User: The target is the DUF721 domain-containing protein from Porphyromonas.

Target sequence: MKRYTSERVDALLNKMDDELPVLKAIKRQKALEEAWTKIPDKTLRQLEIKATINSDGVLILMCTSAVALDYVKRQRRFIEKFLFDFMLEWELSQIRMTLE

Starting antibody Fv, numbered sequentially along each chain: VH: EVQLVESGGGLVQPGGSLRLSCAASGFKFRRSYMNWVRQAPGKGLEWVGQIEYKGRGYTTHYAESVKGRFTISRDDSKNSLYLQMNSLKTEDTAVYYCARILMFPPDGNYWGQGTTVTVSS VL: DIVMTQTPLSLSVTPGQPASISCKSSQSLLLSIDVNLLNWVLQKPGQSPQRLIYEASKRDSGVPDRFSGSGSGTDFTLKISRVEAEDVGVYYCMQEYDGLTFGQGTKLEIK

Structure prediction before any mutation:
């Protein structure tokens, strides 16, 4: 395992923490989108869901239909466990699920 | 390299108290759920408890066998996890491990070498 | 608390032969259609525990393909297709569906 590679990644992440709030928000959103593509549940991956993280670390999942919202709410524990494990670096606090 | 190093174990009488520490390095400790797991001599693994990270409010969870007697805390500035053990019983005799345990993704599960607590008269 | 029951509690296996360990949970560990929050962990003699299998059936990095996990809901199985001397140790199933609990462990020895 290459030590300098891991430390270079950490240095880049720390430098990003000092950047403008807009850039930090964009990176958080891209990390969330990447994590979503890896969710083991095929139905969730295929849903049309917009997601954002607010300044308090609250993940907001916005569904386009009541059917999608119902499914996402029933999968709450799975989504929380996956995303909180997968996205540890972003310190998610809670997940809210709503219609767009 | 990831390291978890437990310390503070020793011999203590029933009813006594002991404080364990775990020093972490090589991973993002402040963003991790952290666990204590114990193993009595010749027995299997038993989860003791967990503390969540700051974004989750540092919420703690305990096995029923230790609830009310043990307190888990952490100091993110020192990358350290703690276990305060009060009202100790002989049944608490075990090797105590500090661990980062994830169900997802596959990497990032780390265990220390353990520290031994012996509760006897 | 979710109770995890392993059988057998010990195995003595001739090298090259298969081994099978059963784990039953007191309630379903199925979180979504194909996701069971069930891990298999090996503690080799004198070592800290290490994960072998996650999500009931997925091998962790570096785990030989002679190890396989299966099952869903409440009944899970770990199989070793051909036991080798390096496989000696205690195997635990572990759940994180609600809290975190381990099975009693299954000690694997070479005969």
């Amino acid at each position: 395992m290459k030590r300098y590679t891991s430390e270079r990644v950490d240095a880049l992440l720390n430098k990003m923490d000092d950047e403008l709030p807009v850039l930090k928000a964009i990176k958080r959103q891209k990390a969330l989108e990447e994590a979503w593509t890896k969710i083991p549940d095929k139905t969730l991956r295929q849903l049309e869901i917009k997601a954002t993280i607010n300044s308090d670390g609250v993940l907001i999942l916005m569904c386009t239909s009541a059917v999608a919202l119902d499914y996402v709410k029933r999968q709450r524990r799975f989504i929380e466990k996956f995303l909180f494990d997968f996205m540890l670096e972003w310190e998610l606090s809670q997940i809210r699920m709503t219609l767009e | 390299e990831v390291q978890l190093v437990e310390s503070g174990g020793g011999l203590v009488q029933p009813g006594g108290s002991l404080r364990l520490s775990c020093a972490a390095s090589g991973f993002k400790f402040r963003r991790s759920y952290m666990n204590w797991v114990r193993q009595a001599p010749g027995k299997g693994l038993e989860w003791v408890g967990q503390i969540e990270y700051k974004g989750r409010g540092y919420t703690t969870h305990y096995a029923e066998s230790v609830k009310g007697r043990f307190t888990i805390s952490r100091d993110d500035s020192k990358n350290s996890l703690y276990l305060q053990m009060n009202s100790l019983k002989t049944e608490d005799t075990a090797v105590y491990y500090c661990a980062r345990i994830l169900m997802f993704p596959p990497d990032g599960n780390y265990w220390g070498q353990g520290t031994t607590v012996t509760v006897s008269s | 608390d979710i109770v995890m029951t392993q059988t057998p509690l010990s195995l003595s296996v001739t090298p090259g032969q298969p081994a099978s360990i059963s784990c039953k949970s007191s309630q379903s560990l199925l979180l979504s259609i194909d996701v069971n929050l069930l891990n298999w962990v090996l503690q080799k003699p004198g070592q800290s525990p290490q994960r072998l299998i996650y999500e009931a059936s997925k091998r962790d990095s570096g785990v030989p393909d002679r190890f396989s996990g299966s099952g869903s809901g409440t009944d899970f199985t770990l199989k070793i297709s051909r036991v080798e001397a390096e496989d000696v140790g205690v195997y635990y199933c572990m759940q994180e569906y609600d809290g975190l609990t381990f099975g009693q462990g299954t000690k694997l020895e070479i005969k």

Model: The structures and effects described here are a structural model's predictions, plausible but not verified by measurement.

User: With H: and L: marking the heavy and light chains, and target residues unprefixed, what does D to Y at position H:107 do?

Model: Predicted affinity rises sharply. The aspartate in CDR-H3 has no lasting target contact, whereas tyrosine rests against F86, L88 and E89. It probably helps by covering hydrophobic surface and removing a negative charge near an acidic helix. This variant becomes the reference.

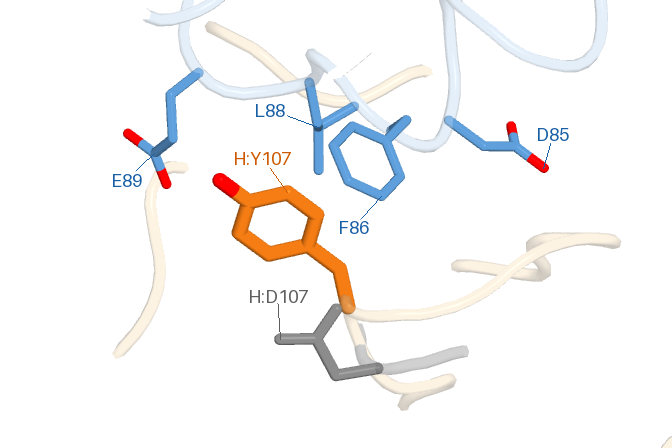
D to Y at position H:107, with the old side chain gray, the new one orange, and target D85, F86, L88 and E89 blue. The close-ups each come from a single predicted structure, whose polar contacts are dashed; the text counts only contacts that most of the models share.

User: What about L to Y at position L:100?

Model: Predicted binding is essentially unchanged. Neither side chain at this CDR-L3 position engages the target steadily, and the reference keeps leucine.

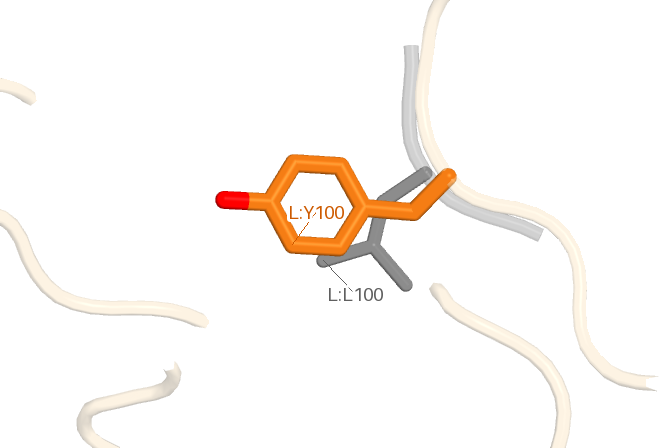
L to Y at position L:100, with no target residue near enough to show.

User: And Y to F at position H:107?

Model: The swap is predicted to impair binding. Phenylalanine still meets L88 and E89 but loses F86, and H:R30 comes near the like-charged K24. The hydroxyl may help seat the ring, and tyrosine stays.

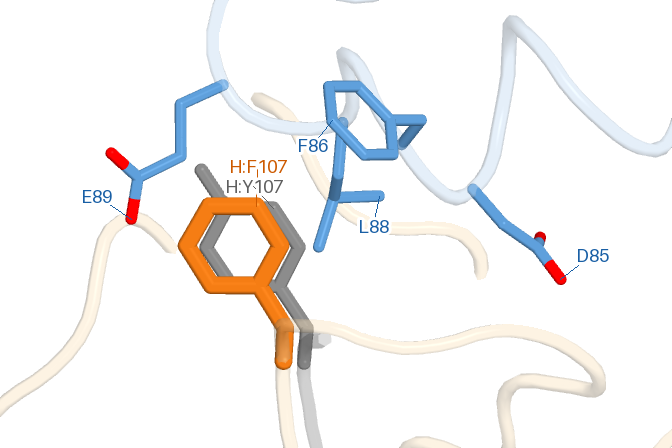
Y to F at position H:107, beside target D85, F86, L88 and E89.

User: How does Y to G at position H:107 fare?

Model: Predicted affinity falls. Glycine gives up the packing against F86, L88 and E89, which suggests that tyrosine contributes more than the removal of aspartate's charge.

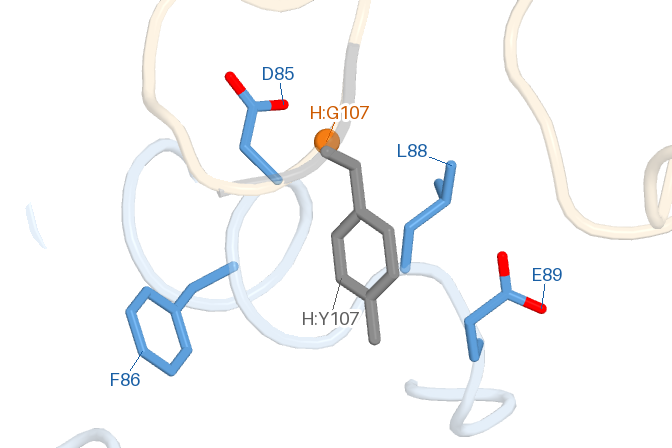
Y to G at position H:107, beside target D85, F86, L88 and E89.

User: What happens with F to A at position H:104?

Model: Predicted binding is far weaker. This CDR-H3 phenylalanine lies against F78, K81, F82 and D85, and its backbone hydrogen-bonds to D85. With alanine the antibody cannot be placed reliably, so the ring is probably an anchor.

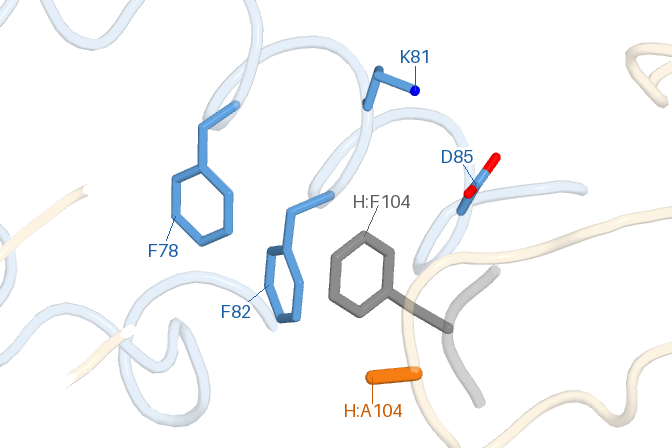
F to A at position H:104, with target F78, K81, F82 and D85.

User: Suppose a round combines V to K at position L:35 and G to D at position L:99?

Model: The pair is predicted to be harmful. In CDR-L1, lysine keeps valine's contact with F78 and adds a salt bridge to D41, but L:D34 also ends up near D41, where repulsion may offset the gain. Position L:99 has no stable contact either way, and the swaps' effects cannot be separated.

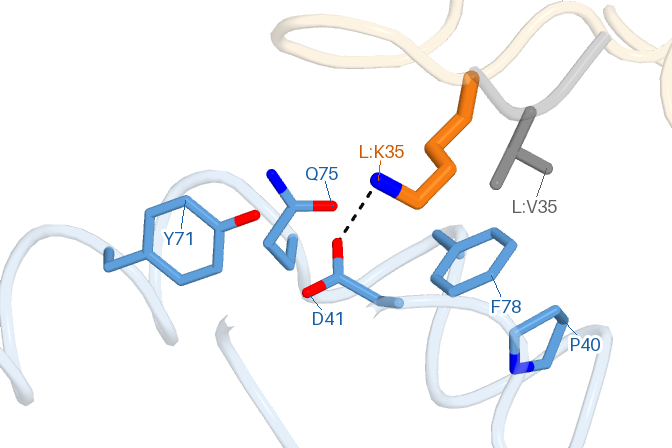
V to K at position L:35, near target P40, D41, Q75 and F78.

User: What about G to A at position H:55 with P to A at position H:106?

Model: This variant is predicted to bind more weakly. In CDR-H2, H:A55 meets E91 and S93, where glycine only grazes S93, and H:A106 retains proline's contact with F86. The contacts don't explain the decline, though losing proline might loosen CDR-H3.

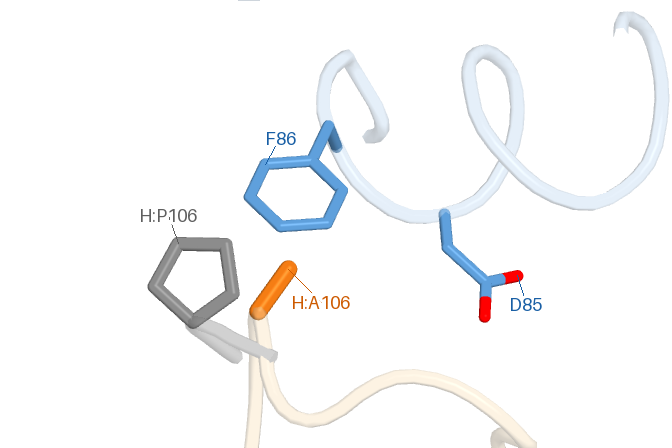
P to A at position H:106, beside target D85 and F86.

User: And R to S at position H:31 with L to Y at position L:100?

Model: Predicted binding is much stronger, and both swaps enter the reference. In CDR-H1, serine stays against E89 and E91 but gives up arginine's salt bridges to them and its hydrogen bond to the E89 backbone. H:K28 now bonds to that backbone and pairs with E91, while H:Y33 reaches L88. Since the light-chain swap alone changes little, serine is the likelier cause, perhaps by making room for its neighbours.

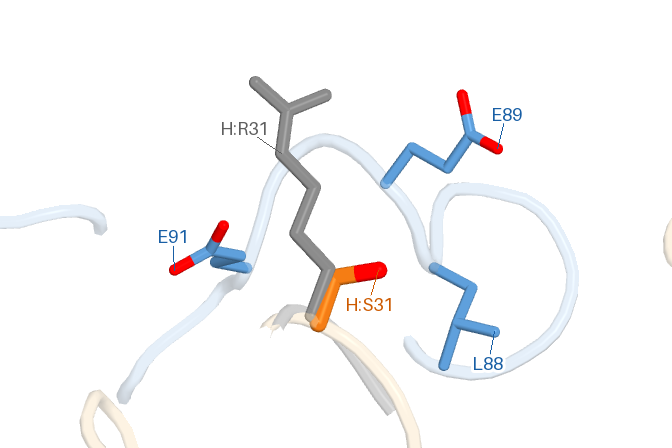
R to S at position H:31, with target L88, E89 and E91.

User: What does S to K at position H:31 do?

Model: Predicted affinity falls. Lysine keeps serine's packing, pairs with D17 and hydrogen-bonds to the E89 backbone, but H:K28 trades its bonds with E89 and E91 for a salt bridge to D17. H:R56 also loses its salt bridge to E80. Like arginine, lysine here seems to compete with H:K28.

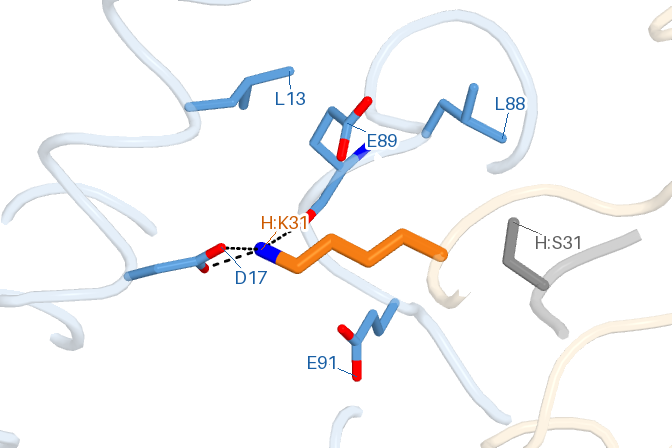
S to K at position H:31, with target D17, L88, E89 and E91.

User: How about S to E at position H:31 plus L to R at position H:102?

Model: Together they are predicted to impair binding severely. Serine sits against E89 and E91, and the CDR-H3 leucine against D85 and L88, but the variant has no dependable bound arrangement. Glutamate may be repelled by the acidic patch, or arginine may fit poorly against L88.

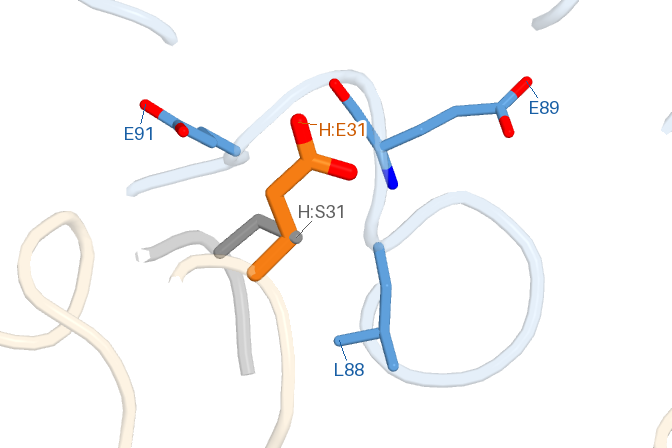
S to E at position H:31, with target L88, E89 and E91.

User: What follows from L to T at position L:31 and E to R at position L:55?

Model: Predicted affinity falls steeply. Leucine spans R77, F78 and K81, while threonine reaches only F78. Position L:55 in CDR-L2 just brushes P40 either way. The antibody shifts, and the backbones of H:M103 and H:F104 lose their hydrogen bonds to D85, a plausible cost that either swap could cause.

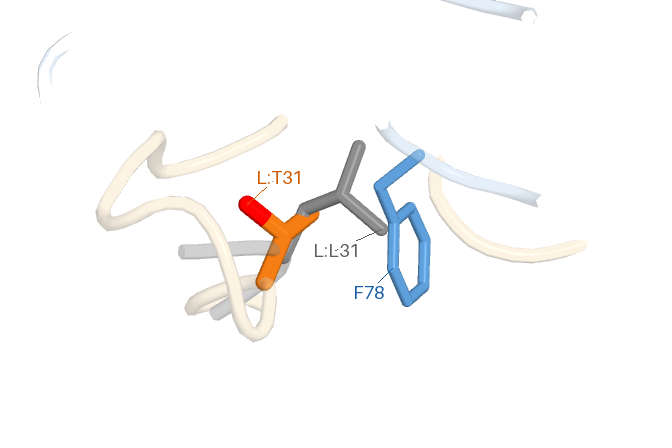
L to T at position L:31, beside target F78.

User: And Y to F at position H:53 with L to G at position H:102?

Model: The variant is predicted to bind far more weakly. In CDR-H2, phenylalanine keeps E91 and gains L88, but loses tyrosine's packing with L92 and the hydrogen bond to its backbone. Glycine gives up leucine's contacts with D85 and L88. Both losses may matter.

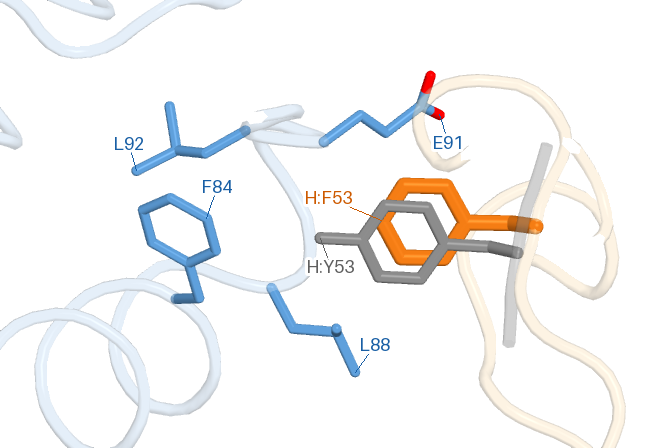
Y to F at position H:53, among target F84, L88, E91 and L92.

User: What about L to F at position H:102 with L to I at position L:37?

Model: Predicted binding is much weaker. H:F102 keeps D85 but misses L88, which H:Y33 also loses. L:I37 merely skims F78, whereas leucine rests on K81. Both swaps remain hydrophobic, so shape probably matters at one or both sites.

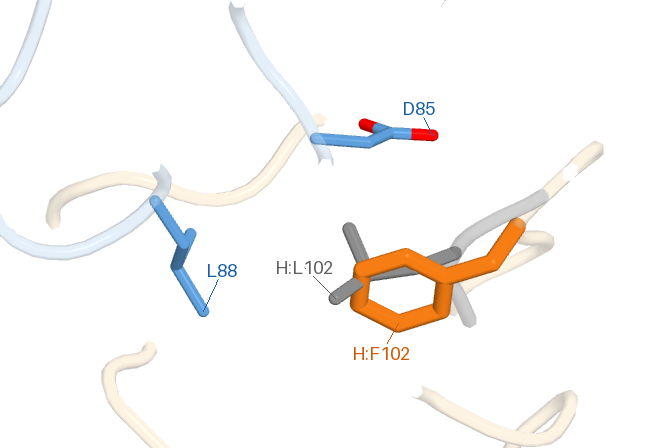
L to F at position H:102, beside target D85 and L88.

User: How does a round with G to L at position H:55 and Y to F at position H:107 go?

Model: Predicted affinity falls. H:L55 gains packing against E91 and S93, but H:F107 lets go of F86 and M87. Phenylalanine alone is already predicted to be harmful, so leucine need not be responsible.

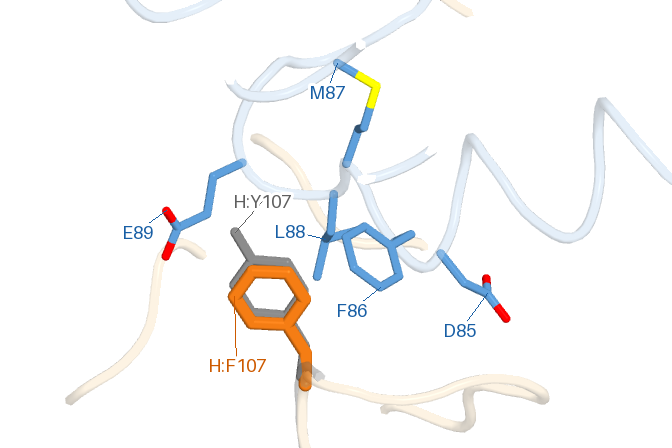
Y to F at position H:107, with target F86, M87, L88 and E89.

User: And R to K at position H:100 with L to Y at position L:31?

Model: The combination is predicted to be very harmful. Lysine in CDR-H3 hardly reaches L88, which arginine lies against, and H:L102 loses L88 too. L:Y31 adds hydrogen bonds to R77 and the F78 backbone but drops K81. The new bonds apparently fail to make up for the lost packing.

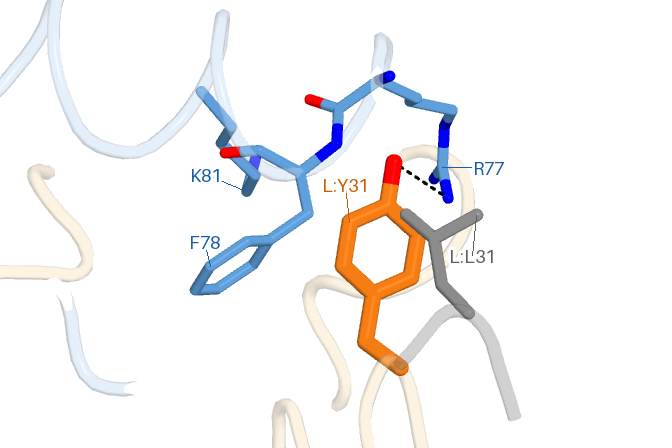
L to Y at position L:31, with target R77, F78 and K81.

User: What about G to A at position H:55 with E to N at position L:55?

Model: This variant is predicted to bind more tightly and becomes the reference. Alanine settles against E91 and S93, where glycine only grazes S93, and asparagine loses glutamate's marginal touch on P40. Added packing or reduced negative charge could help, although some contacts elsewhere disappear. Neither swap is tested alone, and predicted binding is weaker when H:A55 accompanies H:A106, so the credit is uncertain.

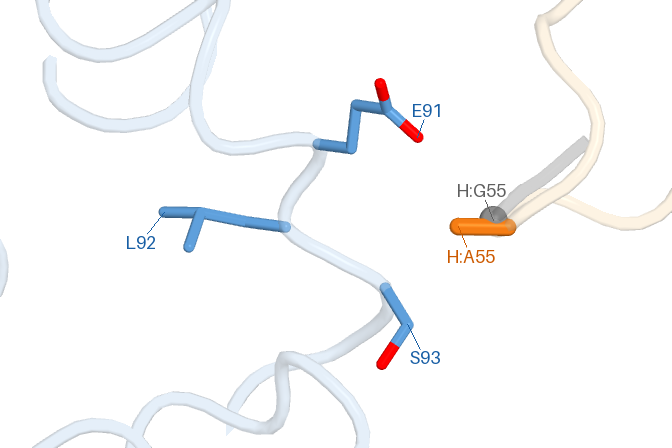
G to A at position H:55, beside target E91, L92 and S93.

User: What do P to L at position H:106 and E to G at position L:96 do?

Model: Predicted affinity falls a long way. Leucine makes only glancing contact with S6, V9 and F86, replacing proline's firmer fit on F86. In CDR-L3, glycine offers K81 a backbone hydrogen bond instead of glutamate's salt bridge. Loop shape and lost charge pairing could both contribute.

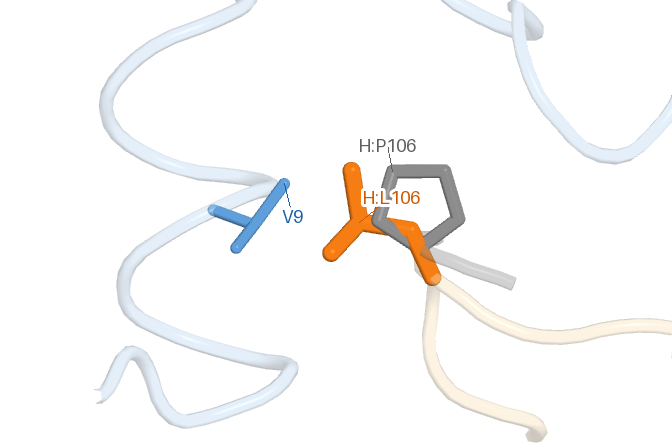
P to L at position H:106, near target V9.

User: And Y to I at position H:107 with Y to I at position L:97?

Model: These swaps are predicted to impair binding greatly. H:I107 scarcely reaches the stretch from F86 to E89 that tyrosine covers. L:I97 keeps its backbone hydrogen bond to R77 but loses the packing. A short, branched side chain seems a poor substitute for a broad ring, though each swap's share is unknown.

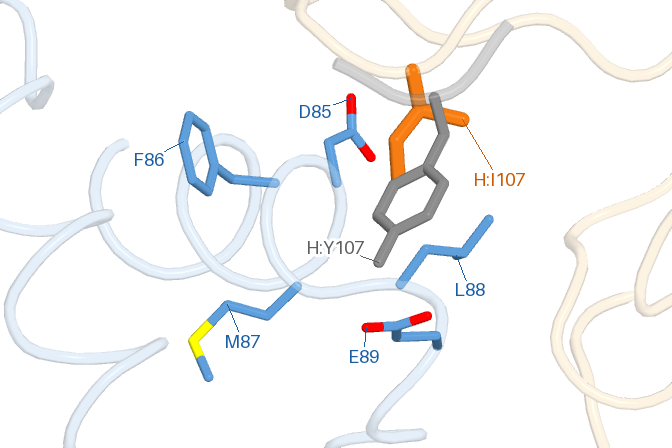
Y to I at position H:107, with target F86, M87, L88 and E89.

User: Which design is best overall?

Model: It is the reference carrying H:S31, H:A55, H:Y107, L:N55 and L:Y100, with a confidently modelled interface and far stronger predicted binding than the start.

Its sequence: VH: EVQLVESGGGLVQPGGSLRLSCAASGFKFRSSYMNWVRQAPGKGLEWVGQIEYKARGYTTHYAESVKGRFTISRDDSKNSLYLQMNSLKTEDTAVYYCARILMFPPYGNYWGQGTTVTVSS VL: DIVMTQTPLSLSVTPGQPASISCKSSQSLLLSIDVNLLNWVLQKPGQSPQRLIYNASKRDSGVPDRFSGSGSGTDFTLKISRVEAEDVGVYYCMQEYDGYTFGQGTKLEIK

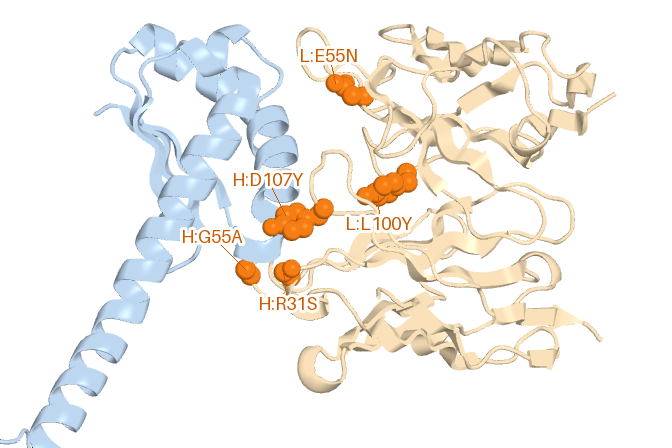
The whole final complex, with the target pale blue, the binder pale orange and side chains that differ from the start as orange spheres.

User: What does this target want from a binder?

Model: The predictions favor aromatic packing along the helical stretch from R77 to E89, most clearly from phenylalanine at H:104 and tyrosine at H:107, with CDR-H3 backbone hydrogen bonds to D85. Near E89 and E91, they favor a small serine at H:31, leaving charge pairing to H:K28 and H:R30.

Paired swaps give less direct support for H:R100 and H:L102 against L88, H:P106 against F86, H:Y53 bonding to L92, and H:A55 together with L:N55. The same goes for L:L31 and L:Y97 around R77, and an acidic L:E96 opposite K81.

The predictions disfavor shrinking the aromatic anchors, placing a long charged residue at H:31, and trading close packing for extra polar bonds.